# Fitting a helical minibinder to an epoxide hydrolase domain

How can a small helical protein cover a surface where greasy side chains, hydroxyl groups and acids lie side by side? Burying nonpolar atoms is usually favorable, but polar groups that lose their water need new partners. This site posed that problem, on a limonene-1,2-epoxide hydrolase domain-containing protein from Actinomycetes.

Target sequence, possibly one domain of the protein: MIIHPGAEPQNDAERAVVGFLDDWGPGGWPHMRDCYDRWMTDDVSWENTGSPATKGKHAAMDFLTTLHDTLDMEYCTAELLNIASRGNTVLTERIDRVHTADGSVAIEIPIMGTFVVEDGKIARYADYNADSPIRERFPRHHH

Starting minibinder, 64 residues: MTVEEEEELLEREMPGPFRRRFLRRYRGVLSRRPDSPEERAEQRRVIEAGLMVAAFVARIFRRR

Folding the sequences together gives this model.
Amino acid sequence: MIIHPGAEPQNDAERAVVGFLDDWGPGGWPHMRDCYDRWMTDDVSWENTGSPATKGKHAAMDFLTTLHDTLDMEYCTAELLNIASRGNTVLTERIDRVHTADGSVAIEIPIMGTFVVEDGKIARYADYNADSPIRERFPRHHH
Amino acid sequence: MTVEEEEELLEREMPGPFRRRFLRRYRGVLSRRPDSPEERAEQRRVIEAGLMVAAFVARIFRRR
């Protein structure tokens, strides 16, 4: 996991989120699947822009498994640009990378993510992504 | 929305390479007529997961 200067976790809620993100990989698909089981509460909500939220850990793991099967996702890595929190609500600015089995990066996704932490586990995981991820990764789009 | 309508939306919205991989993995569940609450719930979960993946990839790859 890459953590930018100034994005180091400063409290237990932020450390739980960083621990979850860091545990995604590079251990491979069984490790990433089990990461969701280890870090999520039984009643977790996993939300992605434009889709209904999953309800419960089993639904979240089923969606993750469908991403694995459909996107050829072996594991993910996170680059954390910013982190902040208010109580148990944690806000992140990230770049998530989808890796194939040979470790190469197939997809980079700039994300703003919101988490709620309960007893050291993720109870809500809400990702909001931009509508032009390719443009933001390629320096030819200047403003 | 009915199950049939959700299946049609899934087929329309998921980009071809991802749709082919999804259908290969889940066709057994999707092609059966469910006759128990457990089978109906499983089919619903698969369709919902597919629609979520379709929305996810459409935002990333600008469906075209």
């Amino acid at each position: 996991m890459i953590i930018h200067p100034g994005a180091e976790p400063q409290n237990d809620a932020e450390r739980a989120v960083v621990g979850f993100l860091d545990d995604w990989g590079p251990g491979g698909w069984p490790h990433m699947r089990d990461c969701y089981d280890r870090w999520m509460t039984d009643d977790v909500s996993w939300e992605n822009t434009g889709s209904p939220a999953t309800k419960g850990k089993h639904a979240a793991m089923d969606f993750l498994t469908t991403l694995h099967d459909t996107l050829d996702m072996e594991y993910c890595t996170a680059e954390l640009l910013n982190i902040a929190s208010r109580g148990n609500t944690v806000l992140t600015e990230r770049i998530d990378r989808v890796h194939t089995a040979d470790g190469s990066v197939a997809i980079e996704i700039p994300i703003m993510g919101t988490f709620v932490v309960e007893d050291g586990k993720i109870a809500r995981y809400a990702d909001y992504n931009a509508d032009s991820p390719i443009r933001e990764r390629f320096p030819r789009h200047h403003h | 929305m009915t199950v049939e309508e959700e299946e049609e939306l899934l087929e329309r919205e998921m980009p071809g390479p991802f749709r082919r991989r999804f259908l290969r993995r889940y066709r057994g569940v999707l092609s059966r007529r469910p006759d128990s609450p457990e089978e109906r719930a499983e089919q619903r979960r698969v369709i919902e997961a597919g629609l979520m993946v379709a929305a996810f990839v459409a935002r990333i790859f600008r469906r075209r």

A target helix presented nonpolar F63, L67 and L71 among T66, T70 and the acids D62 and D69, with loops and strands nearby. The binder met this surface with its second and third helices.

All structures and outcomes here came from computational prediction, with nothing measured in an assay. Each variant was made from the best design so far and compared with it, and edits were kept only when the variant ranked better.

## F to Q at position 18, G to D at position 28

In the binder's second helix, F18 rested against target T70 and L71, while G28 had no steady partner. The variant ranked worse. It could not be placed reliably on the target, and either edit might have been responsible.

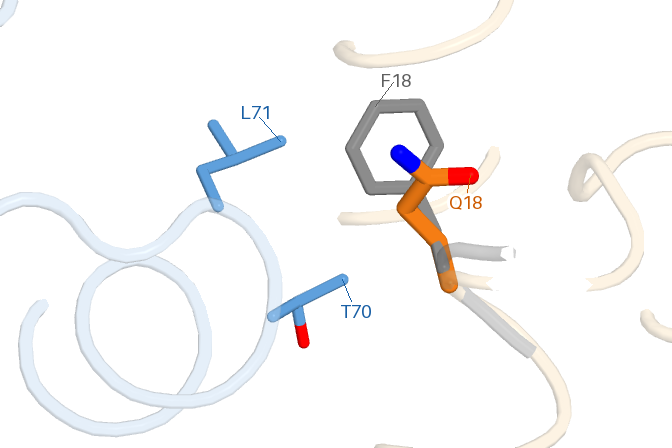
F to Q at position 18 beside target T70 and L71, with the old side chain gray, the new one orange and target residues blue. Here and below, any dashes link polar atoms that lie close in one sampled model; only those that persist from model to model count as bonds in the text.

## F to Q at position 18

Here only the ring touching target T70 and L71 was replaced. Predicted affinity was lower, so this edit was damaging without any change at position 28. The pose was uncertain, but a polar amide probably substituted poorly for a ring lying against leucine and the methyl group of threonine.

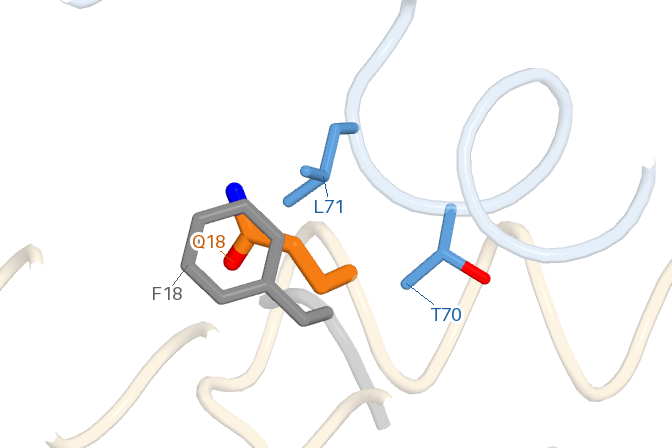
F to Q at position 18, near target T70 and L71.

## F to Q at position 18, A to L at position 55

The same replacement of the ring beside target T70 and L71 came with a larger side chain at binder A55, which grazed target G50 and S51 from the third helix. This was a poorer predicted binder, with no dependable pose. Glutamine alone had already lowered the ranking, so leucine's own effect was unclear.

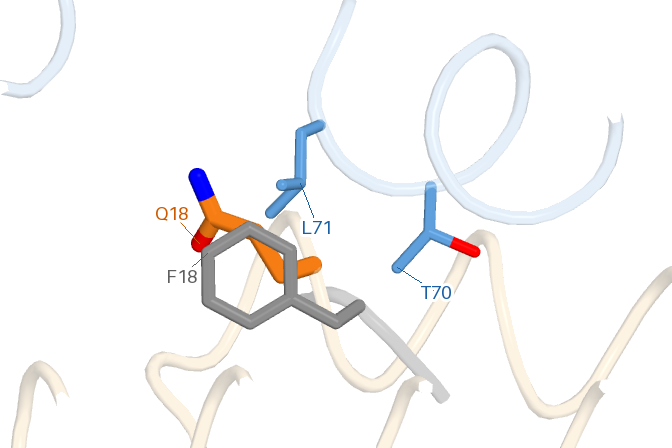
F to Q at position 18, with target T70 and L71.

## V to L at position 57, R to H at position 59

In the binder's third helix, V57 only just reached target L71. Binder R59 lay against target T49 and hydrogen-bonded to the backbone and side chain of N129. The variant ranked better and became the best design so far.

L57 settled against target L71, while H59 touched target T49 and G50 without arginine's hydrogen bonds. Binder M52 and F56 gained contact with target P52 and F63 respectively, although some contacts with target T66 and T70 disappeared. Leucine's extra carbon may have improved the nonpolar fit, but neither edit was tested alone.

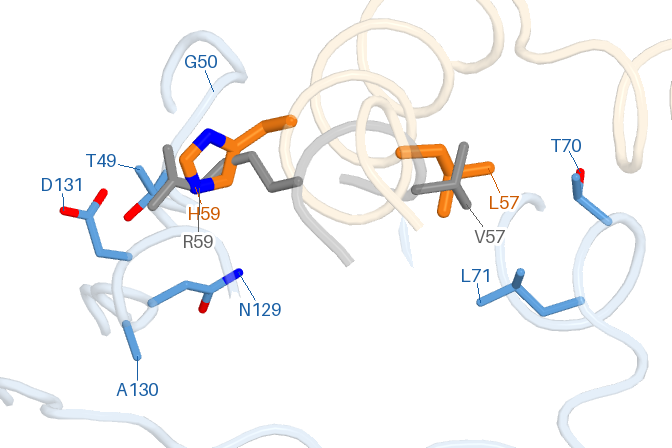
V to L at position 57 and R to H at position 59, with target residues including T49, G50, L71 and N129.

## R to L at position 63

R63, in the binder's tail, had no consistent contact with the target. With leucine there, the modelled interaction got weaker. No reliable pose emerged, and the contacts did not explain the loss.

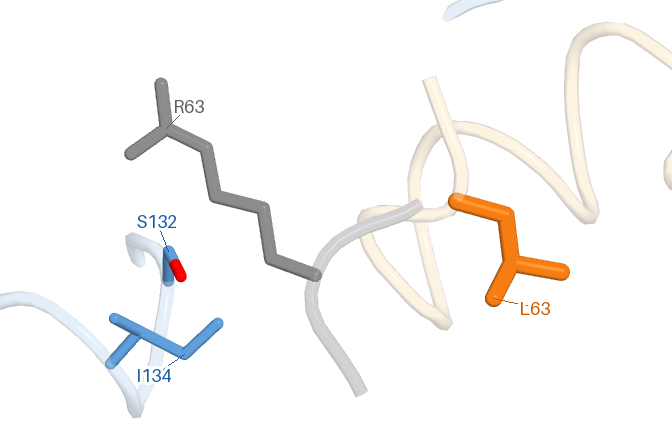
R to L at position 63, overlaid on the earlier pose near target S132 and I134.

## F to Q at position 18, alongside L57 and H59

Binder F18 still leaned on target T70 and L71 in the updated design. Glutamine was again predicted to be damaging, and its placement was unresolved. The changes in the third helix had apparently not made the ring dispensable.

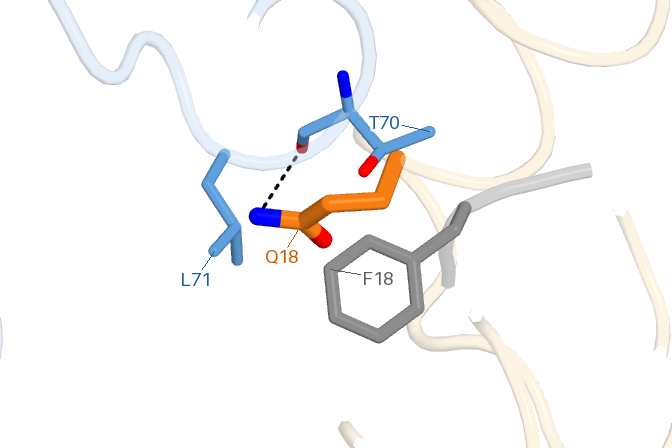
F to Q at position 18, next to target T70 and L71.

## R to Y at position 21, R to Q at position 63

From the binder's second helix, R21 hydrogen-bonded to the backbone of target D69, touched T70 and formed a salt bridge with D72. Binder R63 had no steady partner. The variant ranked far worse and lacked a trustworthy pose. Removing positive charge beside an acidic patch may have hurt, though the tail edit could also have contributed.

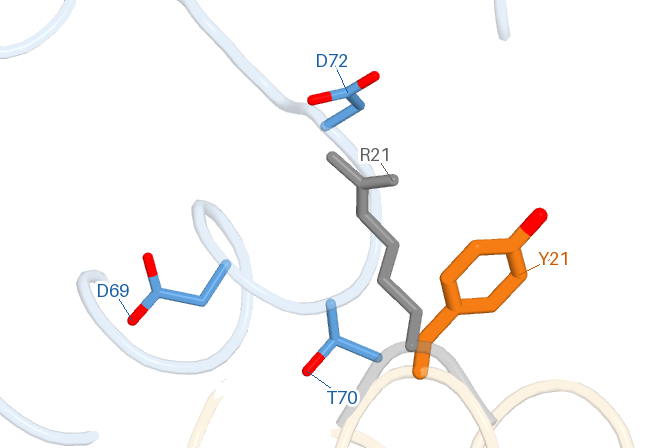
R to Y at position 21, overlaid on the earlier pose beside target D69, T70 and D72.

## V to M at position 53

Binder V53, in the third helix, nestled against target F63, T66 and L67. Methionine made a poorer predicted binder. Its contacts were uncertain, but a long, flexible chain may have fitted between the helices less well than compact valine.

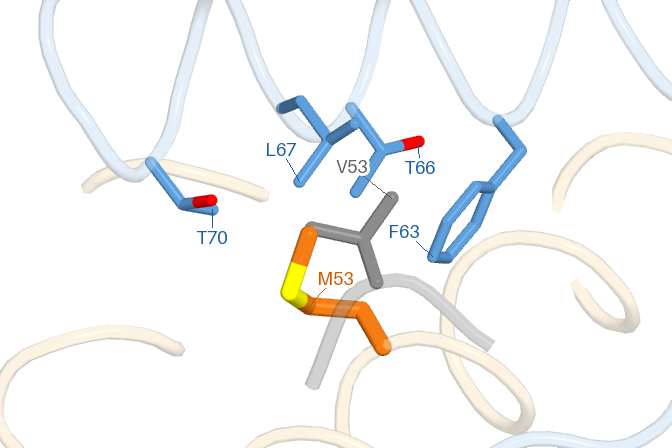
V to M at position 53, among target F63, T66, L67 and T70.

## F to D at position 56

One helical turn along, binder F56 contacted target N48, F63 and L67. Predicted affinity was far lower with aspartate, and no clear pose was found. The edit probably both removed a broad nonpolar contact and put a charge where shedding water would be costly.

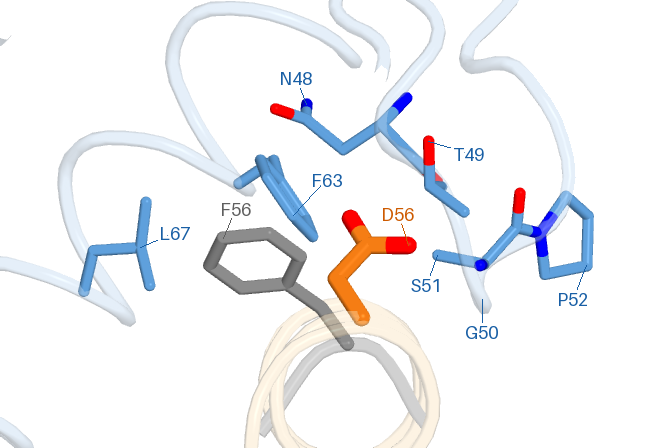
F to D at position 56, overlaid on the earlier pose near target N48, F63 and L67.

## F to Y at position 18

This edit added a hydroxyl to the binder ring lying on target T70 and L71. The variant ranked worse. Although its geometry was unsettled, the result suggested that aromatic character was not enough, perhaps because the hydroxyl lacked room or a partner.

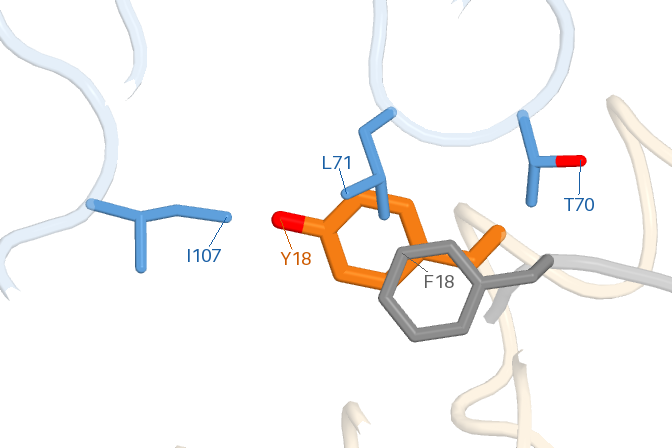
F to Y at position 18, with target T70, L71 and I107.

## F to M at position 61, R to V at position 64

Binder F61 touched target I107 from the end of the third helix, while the binder's terminal R64 made no lasting contact. The modelled interaction weakened, and the binder's placement was doubtful. Losing the flat ring, the tail charge or both could have been the cause.

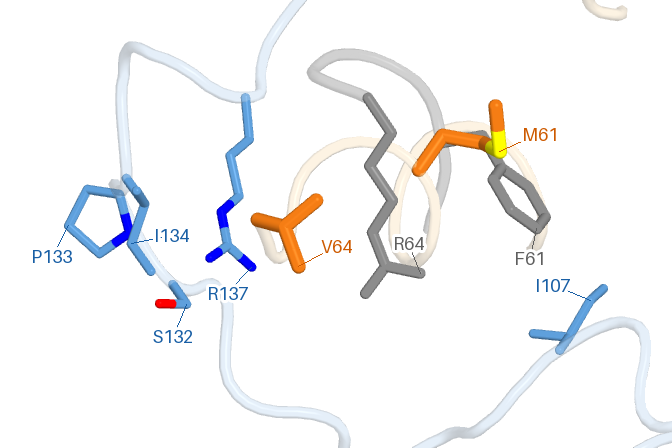
F to M at position 61 and R to V at position 64, near target I107, S132 and I134.

## R to H at position 25, V to I at position 53

Binder R25, in the second helix, formed a salt bridge with target D69, and binder V53 sat against target F63, T66 and L67. Together the edits were predicted to be severely damaging, leaving no credible pose. Shorter, mostly neutral histidine would probably lose the salt bridge, while isoleucine might crowd the target helix. The two effects could not be separated.

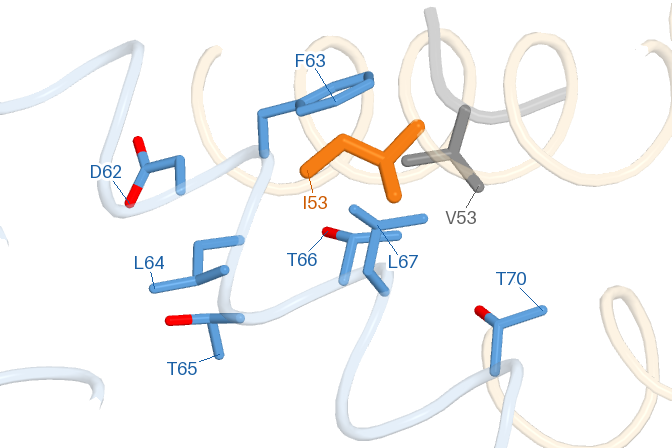
V to I at position 53, overlaid on the earlier pose beside target F63, T66 and L67.

## A to L at position 55

Binder A55 now rested its methyl group on S51 in a target loop. With leucine, the variant ranked far better and became the best design so far, adding L55 to L57 and H59.

L55 touched the same serine. Elsewhere, binder R21 moved its hydrogen bond from the backbone of target D69 to that of T70 and lost its salt bridge to D72. Leucine may have covered the loop more fully, though the contacts alone did not explain so large a gain. This edit had earlier appeared in a poorer variant, where Q18 or the different neighbors may have hidden its value.

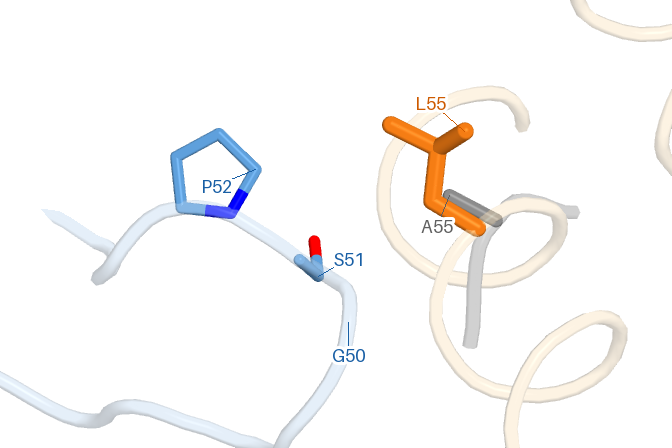
A to L at position 55, beside target G50, S51 and P52.

## Y to N at position 26

Y26, in the binder's second helix, lay against target D69 and hydrogen-bonded to it. Asparagine gave a far poorer predicted binder. N26 made no steady target contact, probably because it was too short to reach. New salt bridges from binder R21 and R25 to target D72 did not make up the difference.

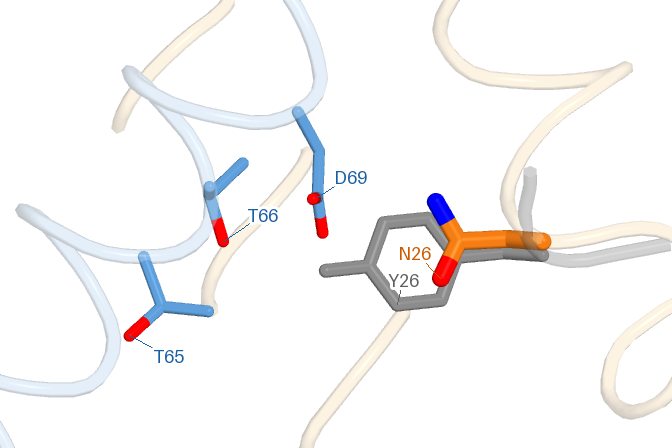
Y to N at position 26, with target T65, T66 and D69.

## F to T at position 22, F to D at position 61

Binder F22 met target T66 from the second helix, and binder F61 met target I107. The modelled interaction got much weaker, and the new contacts could not be assigned. Trading two rings for small polar or charged groups probably stripped away nonpolar packing, though each edit's share was unknown.

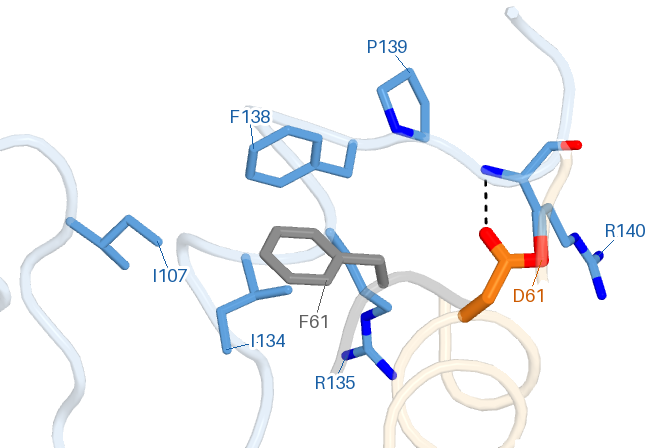
F to D at position 61, with target residues including I107, I134 and R135.

## R to Y at position 45

R45, in the binder's third helix, had formed a salt bridge with target D62 at the start but now only brushed it. The variant ranked far worse, with no reliable pose. So slight a contact did not explain the drop, although longer-range attraction to the acid may have mattered.

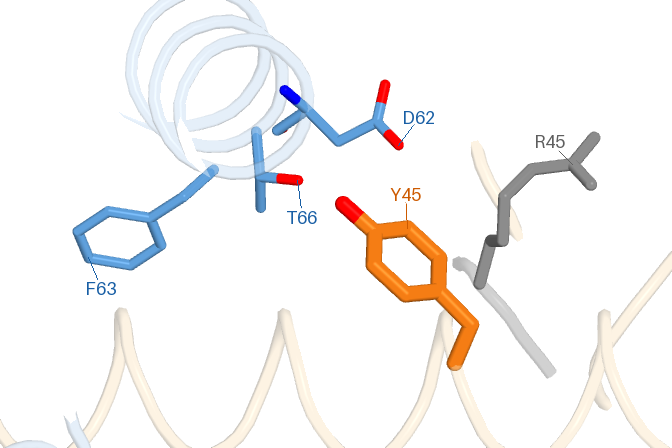
R to Y at position 45, near target D62, F63 and T66.

## M to R at position 52, H to R at position 59

In the third helix, binder M52 lay against target P52, T54 and F63, and its backbone hydrogen-bonded to S51. Binder H59 touched target T49 and G50 and by now hydrogen-bonded to the N129 backbone. Predicted affinity was far lower with the two arginines.

R52 kept most of methionine's partners but exchanged packing against target P52 for a hydrogen bond to its backbone. R59 kept target T49 and N129 but lost G50. Placing a charge beside target F63 may have been costly, though the reversal at position 59 could have shared the blame.

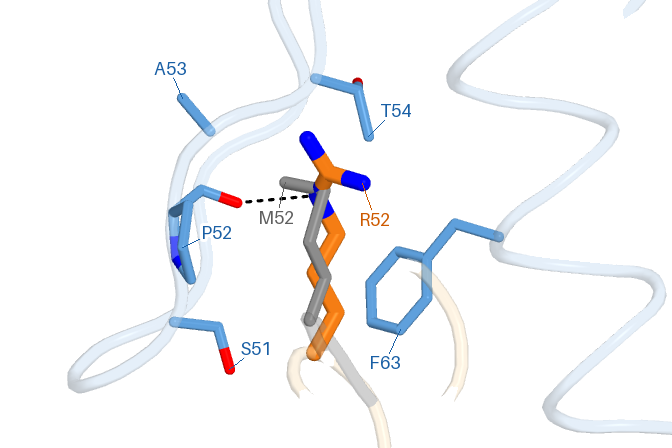
M to R at position 52, among target S51, P52, T54 and F63.

## F to W at position 18

This edit enlarged the binder ring on target T70 and L71. It was predicted to be highly damaging. W18 kept both partners and reached target I107, and binder F22 gained target T70, but binder Y26 lost its hydrogen bond and packing with target D69. The bulkier ring may have shifted the second helix, sacrificing a contact that the position 26 variant had suggested was important.

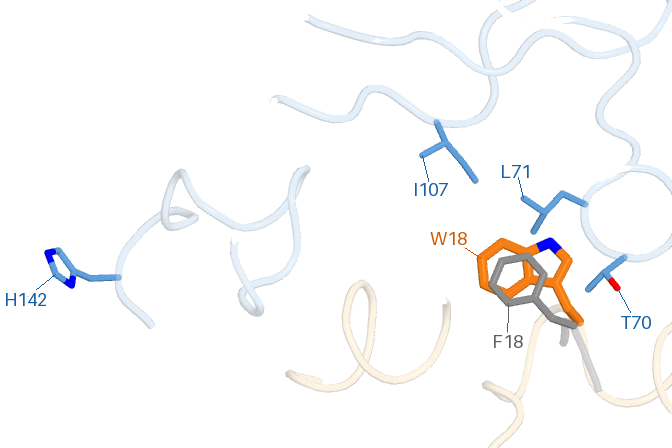
F to W at position 18, with target T70, L71, I107 and H142.

## R to V at position 25, R to K at position 63

Binder R25 held its salt bridge to target D69, while binder R63 sat near the like charge of target R140. The variant ranked far worse. V25 still touched D69 but could not pair with its charge, and K63 only skimmed target R135. The lost salt bridge was a plausible cause, although neither edit was isolated.

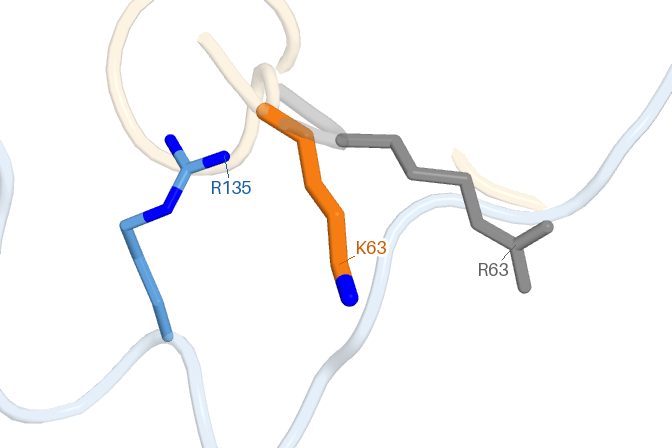
R to K at position 63, near target R135.

## The resulting design and what this target wants

The overall best design carried A to L at position 55, V to L at position 57 and R to H at position 59. It ranked far better than the start, and its interface was predicted with confidence.

Final sequence: MTVEEEEELLEREMPGPFRRRFLRRYRGVLSRRPDSPEERAEQRRVIEAGLMVALFLAHIFRRR

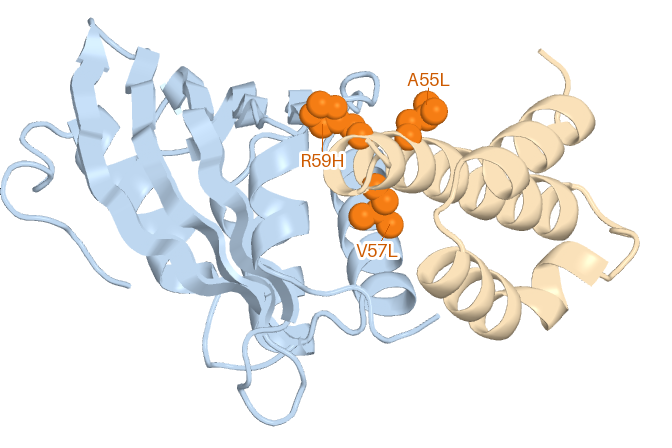
The final complex, with the target pale blue, the binder pale orange and the side chains that differ from the start as orange spheres.

On the binder's third helix, the predictions favored a mostly nonpolar face: M52, compact V53 and aromatic F56 around target F63, with L55 against target S51. Leucine at position 55 was the one gain traced to a single edit. L57 beside target L71 and H59 beside target T49 were favored as a pair.

On the second helix, they favored phenylalanine at position 18 over glutamine, tyrosine or tryptophan, and a tyrosine at position 26 that could hydrogen-bond to target D69. Arginine was preferred at binder positions 45 and 63, despite little direct contact. Support for binder M52, the rings of F22 and F61, and the charges of R21 and R25 came only from paired edits and was less certain.

The predictions argued against putting charge into the nonpolar face, enlarging binder positions 18 or 53, or shortening the side chains that reached target D69.